The starting design is a 121-residue nanobody modelled against a DUF2493 domain-containing protein from Pseudomonadota, where it lies across a helix, the neighbouring strands and the C-terminal segment.

Target sequence: MRLLICAGRHYADSGHCRRVLDAFQRAHPVRVLIHGGNRHLGGEIEEWAREQGIDLVRYPPNWQRHGKSAERLRNHFMLRDSRPDVVIALPGGEDTEELLAQARAAGLQTLSLATPNTTHPL

Starting nanobody: QLQLVESGGGLVQPGGSLRLSCAASGFTFDNYFDAWVRQPHGKGLEYIATISGNGAPAWYSDSVKGRFTISRDNAKNTLYLQMNSLKPEDTAMYYCARLVFPPDGPGPLYKGQGTQVTVSS

Co-folded model of the target and the binder:
């Protein structure tokens, strides 16, 4: 399983991030972890991948070359180059919604945790 | 609590077809993944197909891609696995599983009791 995980620029809940990764790994053994180099969580994501003994691929934005377009262009390249099986979005905003929109348009399986995950009766 | 019950297994000849069902009851979360997992006798677990709670798109392992189809009927709270062009190598116990993501704790993995599929001439 090739997993892409993303979060908003200001999302810093490393505990939540680790719980989601641990839960996903239990059900779907991850072979490759893909991320965009989030400032607050990038280190936690990489440490988690190292603990699991899985391959890691990072796609940082080139702010210097592309300015305000850097994340959108990174997202487009990252999705095409890394070929994820699943995209999981942790809480964020327009930045995570932009990646999810591109992933859906590319026909990729997505999961958004941007809003609280509530229960309902079956 | 969420309960998952598999059915539809049995004995089938090579090249045959089966449709597995997984009925969900109780309650669940808005965001989750469902999977079909199989275990050949004396072997490890193999994840063969997954689908998110919103129903698309699905993922398949290379061992079953093009032969098996995962689907869901949300009105019936039922997950399906359509298995075509069955091979002796598909002989296994088949389980459905649901992974949930609660906001404040590790998500439980729910798994059913399994249904046996045997492909033999």
């Amino acid at each position: 399983m090739r997993l892409l995980i993303c979060a908003g620029r200001h999302y810093a809940d490393s505990g939540h991030c680790r719980r989601v990764l641990d839960a996903f790994q239990r059900a779907h053994p991850v072979r490759v972890l893909i991320h965009g180099g989030n400032r607050h969580l990038g280190g936690e994501i990489e440490e988690w991948a190292r603990e699991q003994g899985i391959d890691l691929v990072r796609y940082p934005p080139n702010w210097q070359r592309h300015g305000k377009s850097a994340e959108r262009l990174r997202n487009h390249f990252m999705l095409r180059d890394s070929r994820p099986d699943v995209v999981i979005a942790l809480p964020g905003g327009e930045d995570t919604e932009e990646l999810l929109a591109q992933a859906r348009a590319a026909g990729l399986q997505t999961l958004s945790l941007a809003t609280p995950n509530t229960t309902h009766p079956l | 609590q969420l309960q998952l019950v598999e059915s539809g297994g049995g004995l089938v000849q090579p090249g045959g077809s089966l449709r597995l069902s997984c009925a969900a009851s109780g309650f669940t979360f808005d965001n989750y993944f469902d999977a079909w997992v199989r275990q050949p006798h004396g072997k490890g677990l193999e994840y063969i197909a997954t689908i998110s709670g919103n129903g698309a798109p699905a993922w398949y392992s290379d061992s079953v891609k093009g032969r098996f189809t995962i689907s869901r009927d949300n009105a019936k709270n039922t997950l399906y696995l359509q298995m075509n062009s069955l091979k002796p190598e598909d002989t296994a116990m088949y389980y459905c599983a649901r992974l949930v993501f609660p906001p404040d704790g590790p998500g439980p993995l729910y798994k059913g009791q399994g249904t046996q599929v045997t492909v033999s001439s």

Numbering is sequential along each chain, not an antibody scheme, and all substitutions are in the binder. Binder G26, T28 and D30 form backbone hydrogen bonds with target L122, H120 and T118, respectively. Binder F33, L99 and F101 together cover a hydrophobic target patch that includes A23, F24 and L111. All structures and binding changes described here are computational predictions, unconfirmed by measurement.

Round 1 tests G26→I, at the glycine that pairs with the backbone of target L122. The variant is predicted to bind worse than the starting design and cannot be placed reliably on the target. A β-branched residue may suit this loop's backbone less well than flexible glycine.

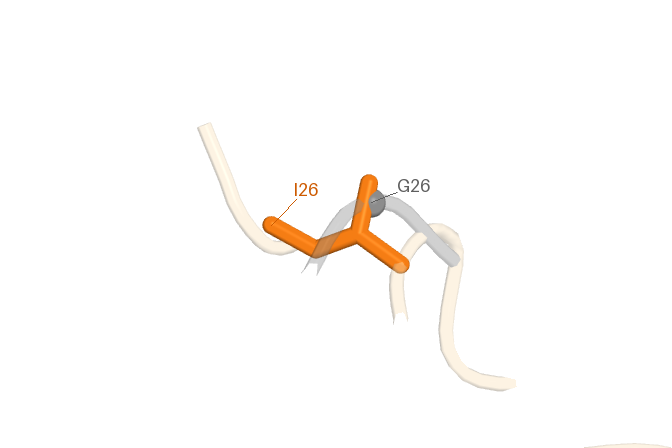
G26→I, with the old residue in gray and the new in orange; target residues, blue in other close-ups, are too distant to be drawn. Each close-up shows one of several predicted models, with close polar atoms joined by dashes; the text follows the consensus of the predictions, so the two can differ.

Round 2 makes R98→W, replacing an arginine that only grazes target L122. Predicted binding is reduced, and the binding mode becomes uncertain. So marginal a contact does not explain the result, though the bulky indole might disturb the surrounding binder loops.

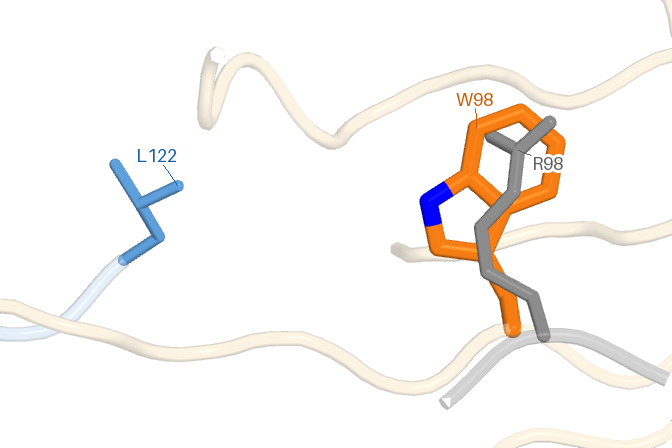
R98→W beside target L122.

Round 3 combines G26→Y + R98→K, changing both of these neighbours of target L122. The modelled interface deteriorates, leaving no dependable structure. Lysine keeps the charge but bonds differently from arginine, while tyrosine adds considerable bulk; either could be responsible.

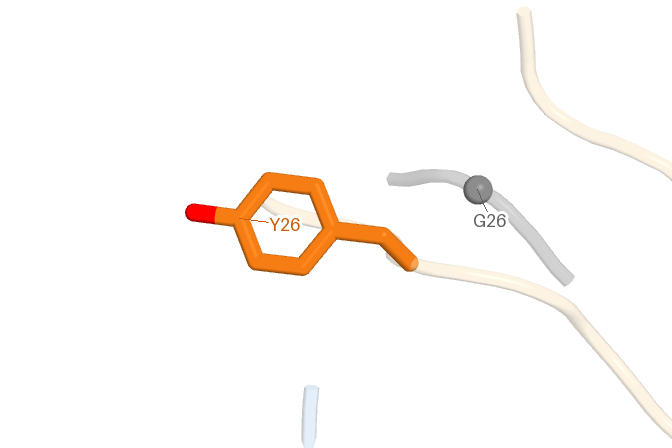
G26→Y, with no target residue near enough to be drawn.

Round 4 introduces F101→I + G105→Y. Binder F101 rests against target V20, A23, F24, L111 and L113, and its backbone bonds to N117, whereas binder G105 only brushes target R19. The pair is predicted to bind worse. No clear pose emerges; isoleucine may cover the hydrophobic patch less fully than a phenyl ring, but the tyrosine could also contribute.

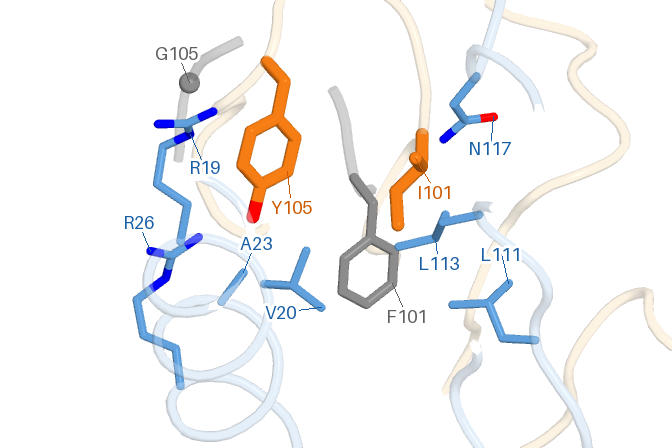
F101→I + G105→Y laid onto the earlier pose, near target R19, V20, A23, L111 and L113.

Round 5 tests T28→I. The threonine lies against target H120 and L122 and pairs with the H120 backbone. Predicted binding is reduced, and new contacts cannot be assigned. Because isoleucine keeps the β-branch, the lost hydroxyl or the added size is the likelier cause.

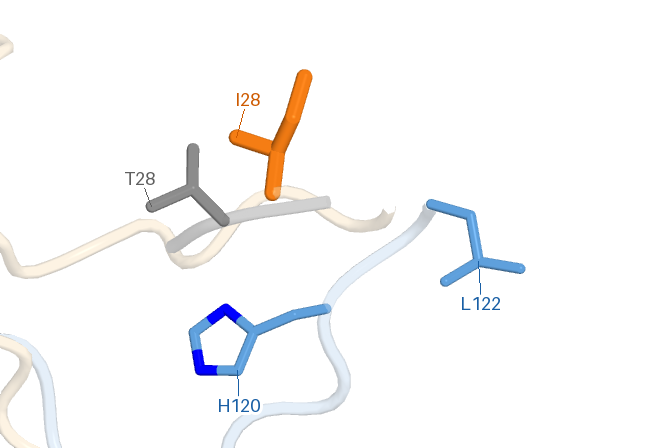
T28→I beside target H120 and L122.

Round 6 makes T28→V + W59→N, changing the same threonine and a tryptophan that contacts target M1 and hydrogen-bonds to D85. This variant is predicted to bind worse and has no reliable placement. Valine, like isoleucine, lacks the hydroxyl, although removing the large indole could equally account for the result.

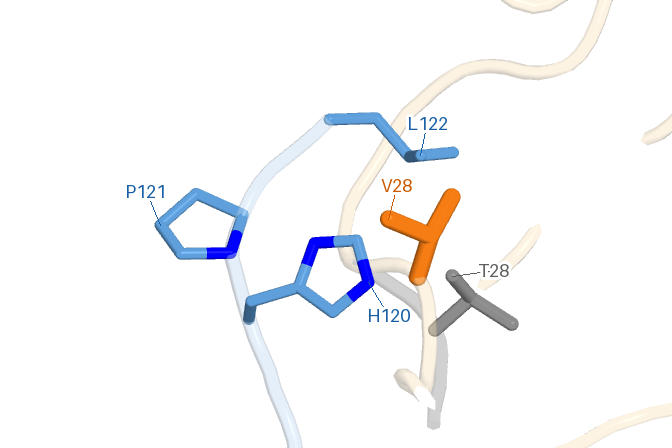
T28→V laid onto the earlier pose, with target H120, P121 and L122.

Round 7 pairs F29→T + L99→I. Binder F29 leans on target N117 and T119, and binder L99 on target helix residues A23, F24 and A27. The modelled interface deteriorates, and the pose is unresolved. Losing the aromatic surface or moving the aliphatic branch point may loosen the fit.

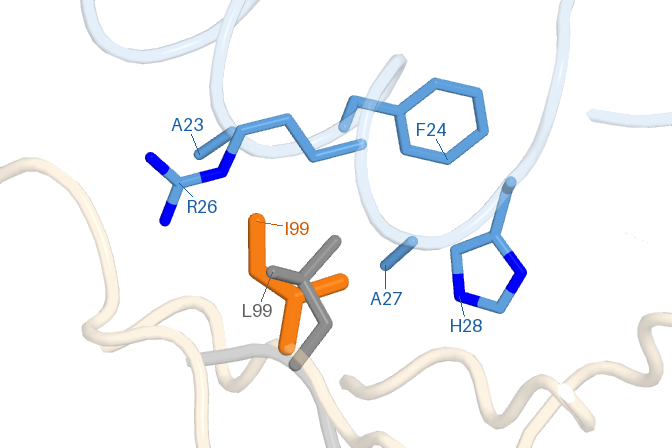
L99→I beside target A23, F24, R26, A27 and H28.

Round 8, still on the starting design, introduces A56→N + A58→T at two alanines with no persistent target contact. Predicted binding is greatly improved, and this becomes the best design so far. The new residues make only glancing contacts, N56 with target Q109 and T58 with target H28. Elsewhere, binder N31 gains a hydrogen bond to the target S112 backbone, binder F33 reaches target H28, and binder T50 bonds to that histidine. Binder Y47 loses its bond to target A27 and its contacts with H28 and P29. The benefit is probably indirect, through a reseating of the binder, and cannot be assigned to either substitution alone.

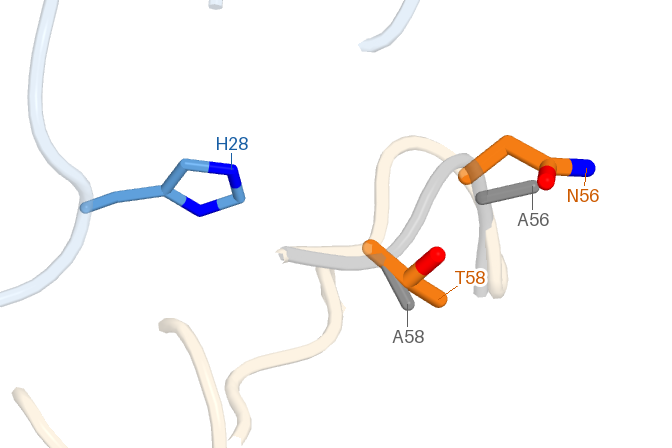
A56→N + A58→T near target H28, with the old binder laid onto the new pose.

Round 9 adds T28→M + F101→V to that design. Here binder T28 pairs with target H120 and touches L122, while binder F101 covers target A23, F24 and L111 and bonds through its backbone to N117. The variant is predicted to bind far worse, with no trustworthy pose. The result is consistent with a preference for threonine and phenylalanine at these sites, without separating their roles.

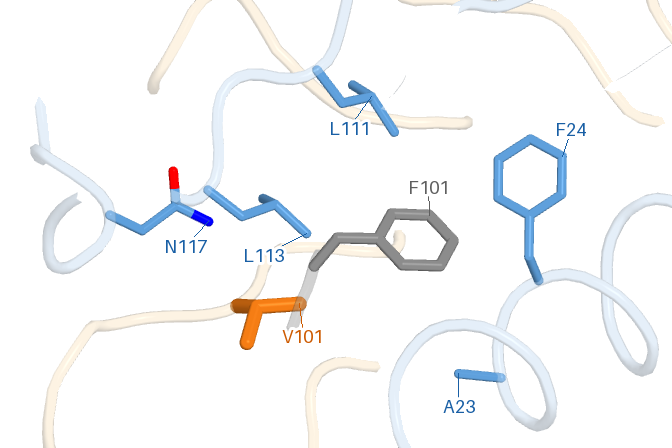
F101→V laid onto the earlier pose, with target A23, F24, L111, L113 and N117.

Round 10 tests G107→P, at a binder CDR3 glycine that just reaches target R26. The modelled interface improves, and the proline is carried forward. Its ring sits against target R19, V20 and A23. Binder Y47, T50 and L99 also gain contacts along that helix, while binder N31 loses those with target L113 and N117. Proline plausibly helps by supplying nonpolar surface and stiffening the loop.

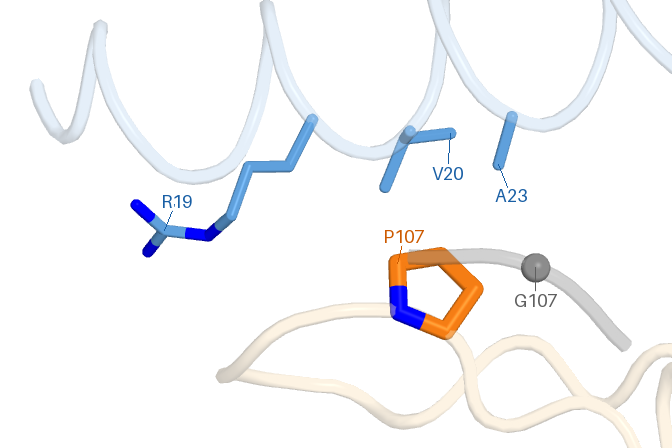
G107→P with target R19, V20 and A23, the old binder laid onto the new pose.

Round 11 combines L99→Y + G105→L. Binder L99 now rests on target A23, and binder G105 skims target H16 and R19. Predicted binding is sharply reduced, and the complex cannot be modelled with confidence. Tyrosine may be too large for the space beside the helix, or leucine may hinder a turn that relies on glycine.

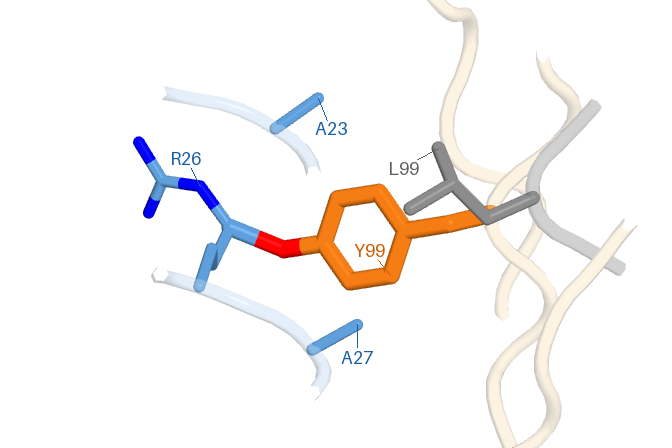
L99→Y beside target A23, R26 and A27.

Round 12 makes N56→R + P57→S. The asparagine lightly touches target Q109, and the proline lies against target H28 and V86. The variant is predicted to bind better and becomes the best design so far. Binder R56 hydrogen-bonds to the backbone of target G107, and binder S57 to target H28. Binder F33 gains contact with target V86 and Q109, although binder S52 loses its bond to Q109. Arginine's reach and serine's hydroxyl appear to suit this polar edge of the site, but their separate contributions are unknown.

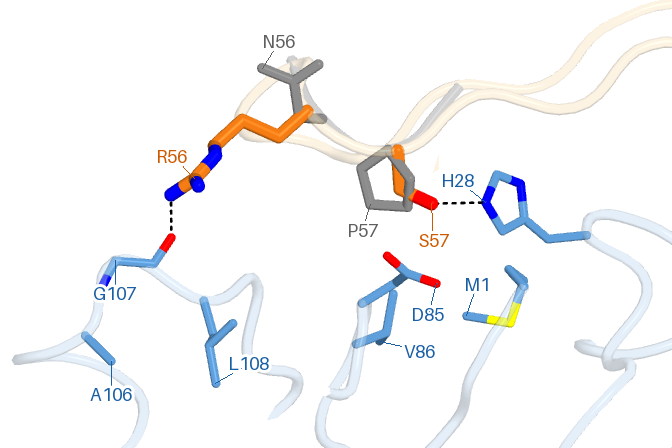
N56→R + P57→S among target residues including H28, D85, V86 and G107.

Round 13 tests N54→S, at an asparagine that lies against target Q109 and bonds to it through the binder backbone. The modelled interface deteriorates. Binder S54 and S52 both form hydrogen bonds to Q109, but binder G53 loses its backbone bond to that glutamine and F33 no longer touches it. The new bonds apparently do not compensate for the arrangement they replace.

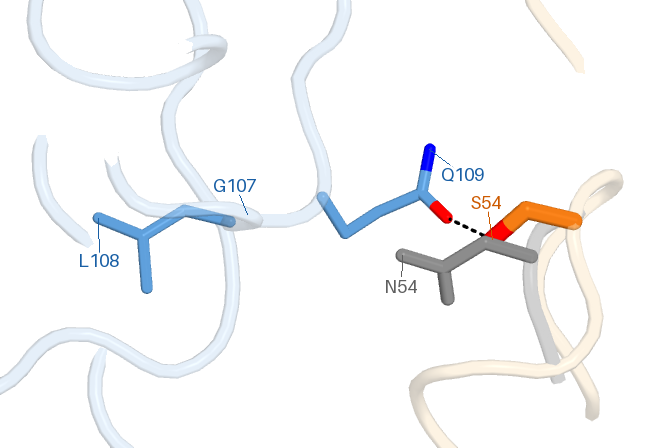
N54→S beside target G107, L108 and Q109.

Round 14 introduces N31→Y. The asparagine contacts target L111 and S112 and hydrogen-bonds to the S112 backbone. The variant is predicted to bind far worse. Tyrosine touches target L111 and N117 and forms bonds to target R104 and N117, but not to S112. Binder T50 also loses its packing against target A27, and binder P102 its backbone bond to target H16. The larger ring probably shifts the binder on the helix while giving up a bond suited to a short amide.

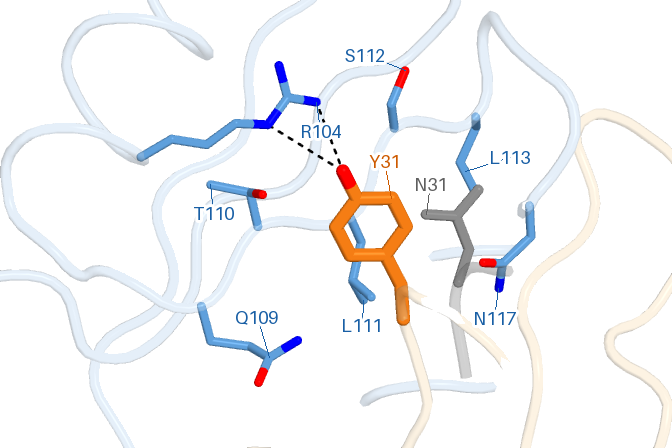
N31→Y among target residues including R104, L111, S112 and N117.

Round 15 makes G26→M, at the glycine still paired with target L122. Predicted binding is essentially unchanged, and glycine is retained. Methionine makes no lasting target contact, binder T28 loses its hold on target H120 and L122, and binder D30 loses its bond to H120. These losses do not explain the neutral outcome. An unbranched chain may be easier to accommodate than isoleucine, although the surrounding design also differs from that of round 1.

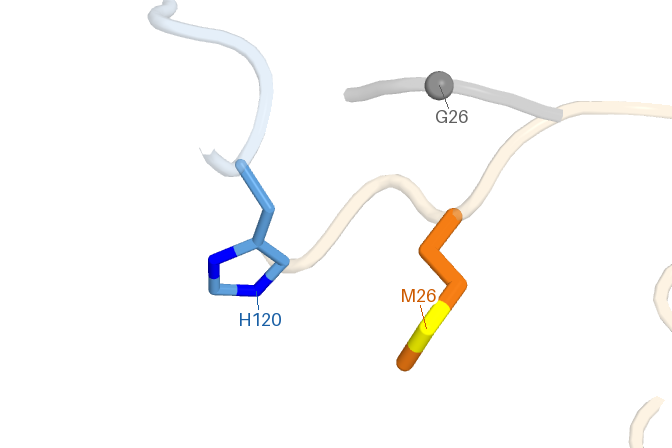
G26→M near target H120, with the old binder laid onto the new pose.

Round 16 combines G26→D + T50→L. The glycine pairs with target L122, while the threonine sits against target A27 and hydrogen-bonds to its backbone and to H28. Predicted binding is greatly reduced, and no reliable pose remains. Leucine cannot reproduce the hydroxyl's bonds, a plausible cause, though the aspartate may share responsibility.

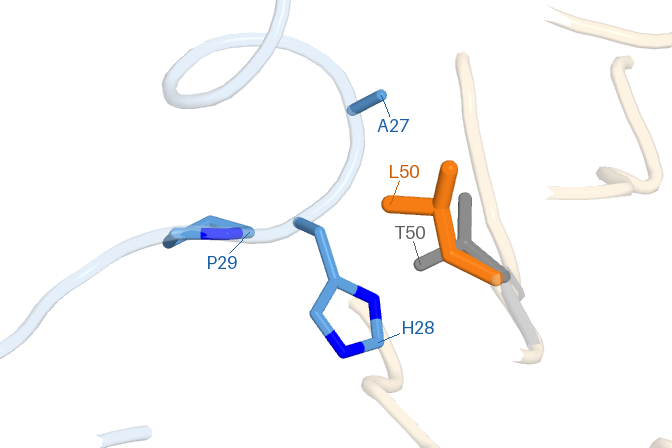
T50→L laid onto the earlier pose, with target A27, H28 and P29.

The best design overall is that of round 12, which differs from the start by A56→R + P57→S + A58→T + G107→P. It is predicted to bind far better than the starting design, and its interface is modelled with confidence.

Final nanobody: QLQLVESGGGLVQPGGSLRLSCAASGFTFDNYFDAWVRQPHGKGLEYIATISGNGRSTWYSDSVKGRFTISRDNAKNTLYLQMNSLKPEDTAMYYCARLVFPPDGPPPLYKGQGTQVTVSS

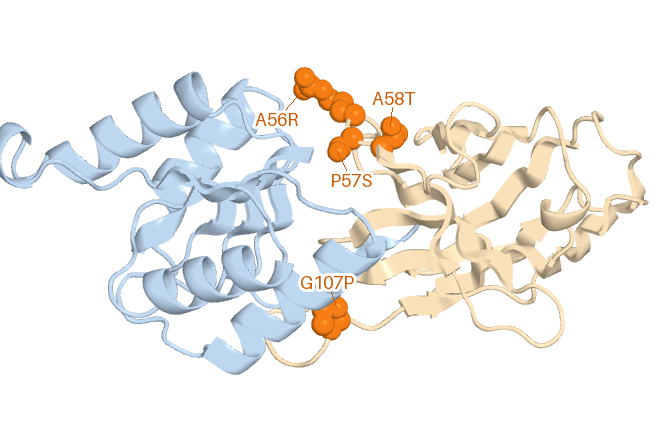
The whole final complex, with the target in pale blue, the binder in pale orange and the side chains that differ from the start as orange spheres.

Against this target, the predictions favor aromatic binder residues F33 and F101 over the patch around target F24 and L111, with L99 and a compact P107 against the helix. Around this centre they favor hydrogen-bonding side chains of suitable length: binder N31 for the target S112 backbone, T50 and S57 for target H28, and R56 for the target G107 backbone, accompanied by T58 and by N54 against target Q109. Binder residues 26 to 30 follow the target's C-terminal segment, with threonine preferred at 28.

The predictions disfavor isoleucine at binder positions 26 and 28, tyrosine at 31, serine at 54 and tryptophan at 98. They also argue against shrinking F101, replacing L99 or making position 50 hydrophobic, although that evidence comes only from paired substitutions. Overall, they favor keeping the hydrophobic centre intact and fitting its edges, and they do not reward new hydrogen bonds that come at the expense of the contacts made by N31 and N54.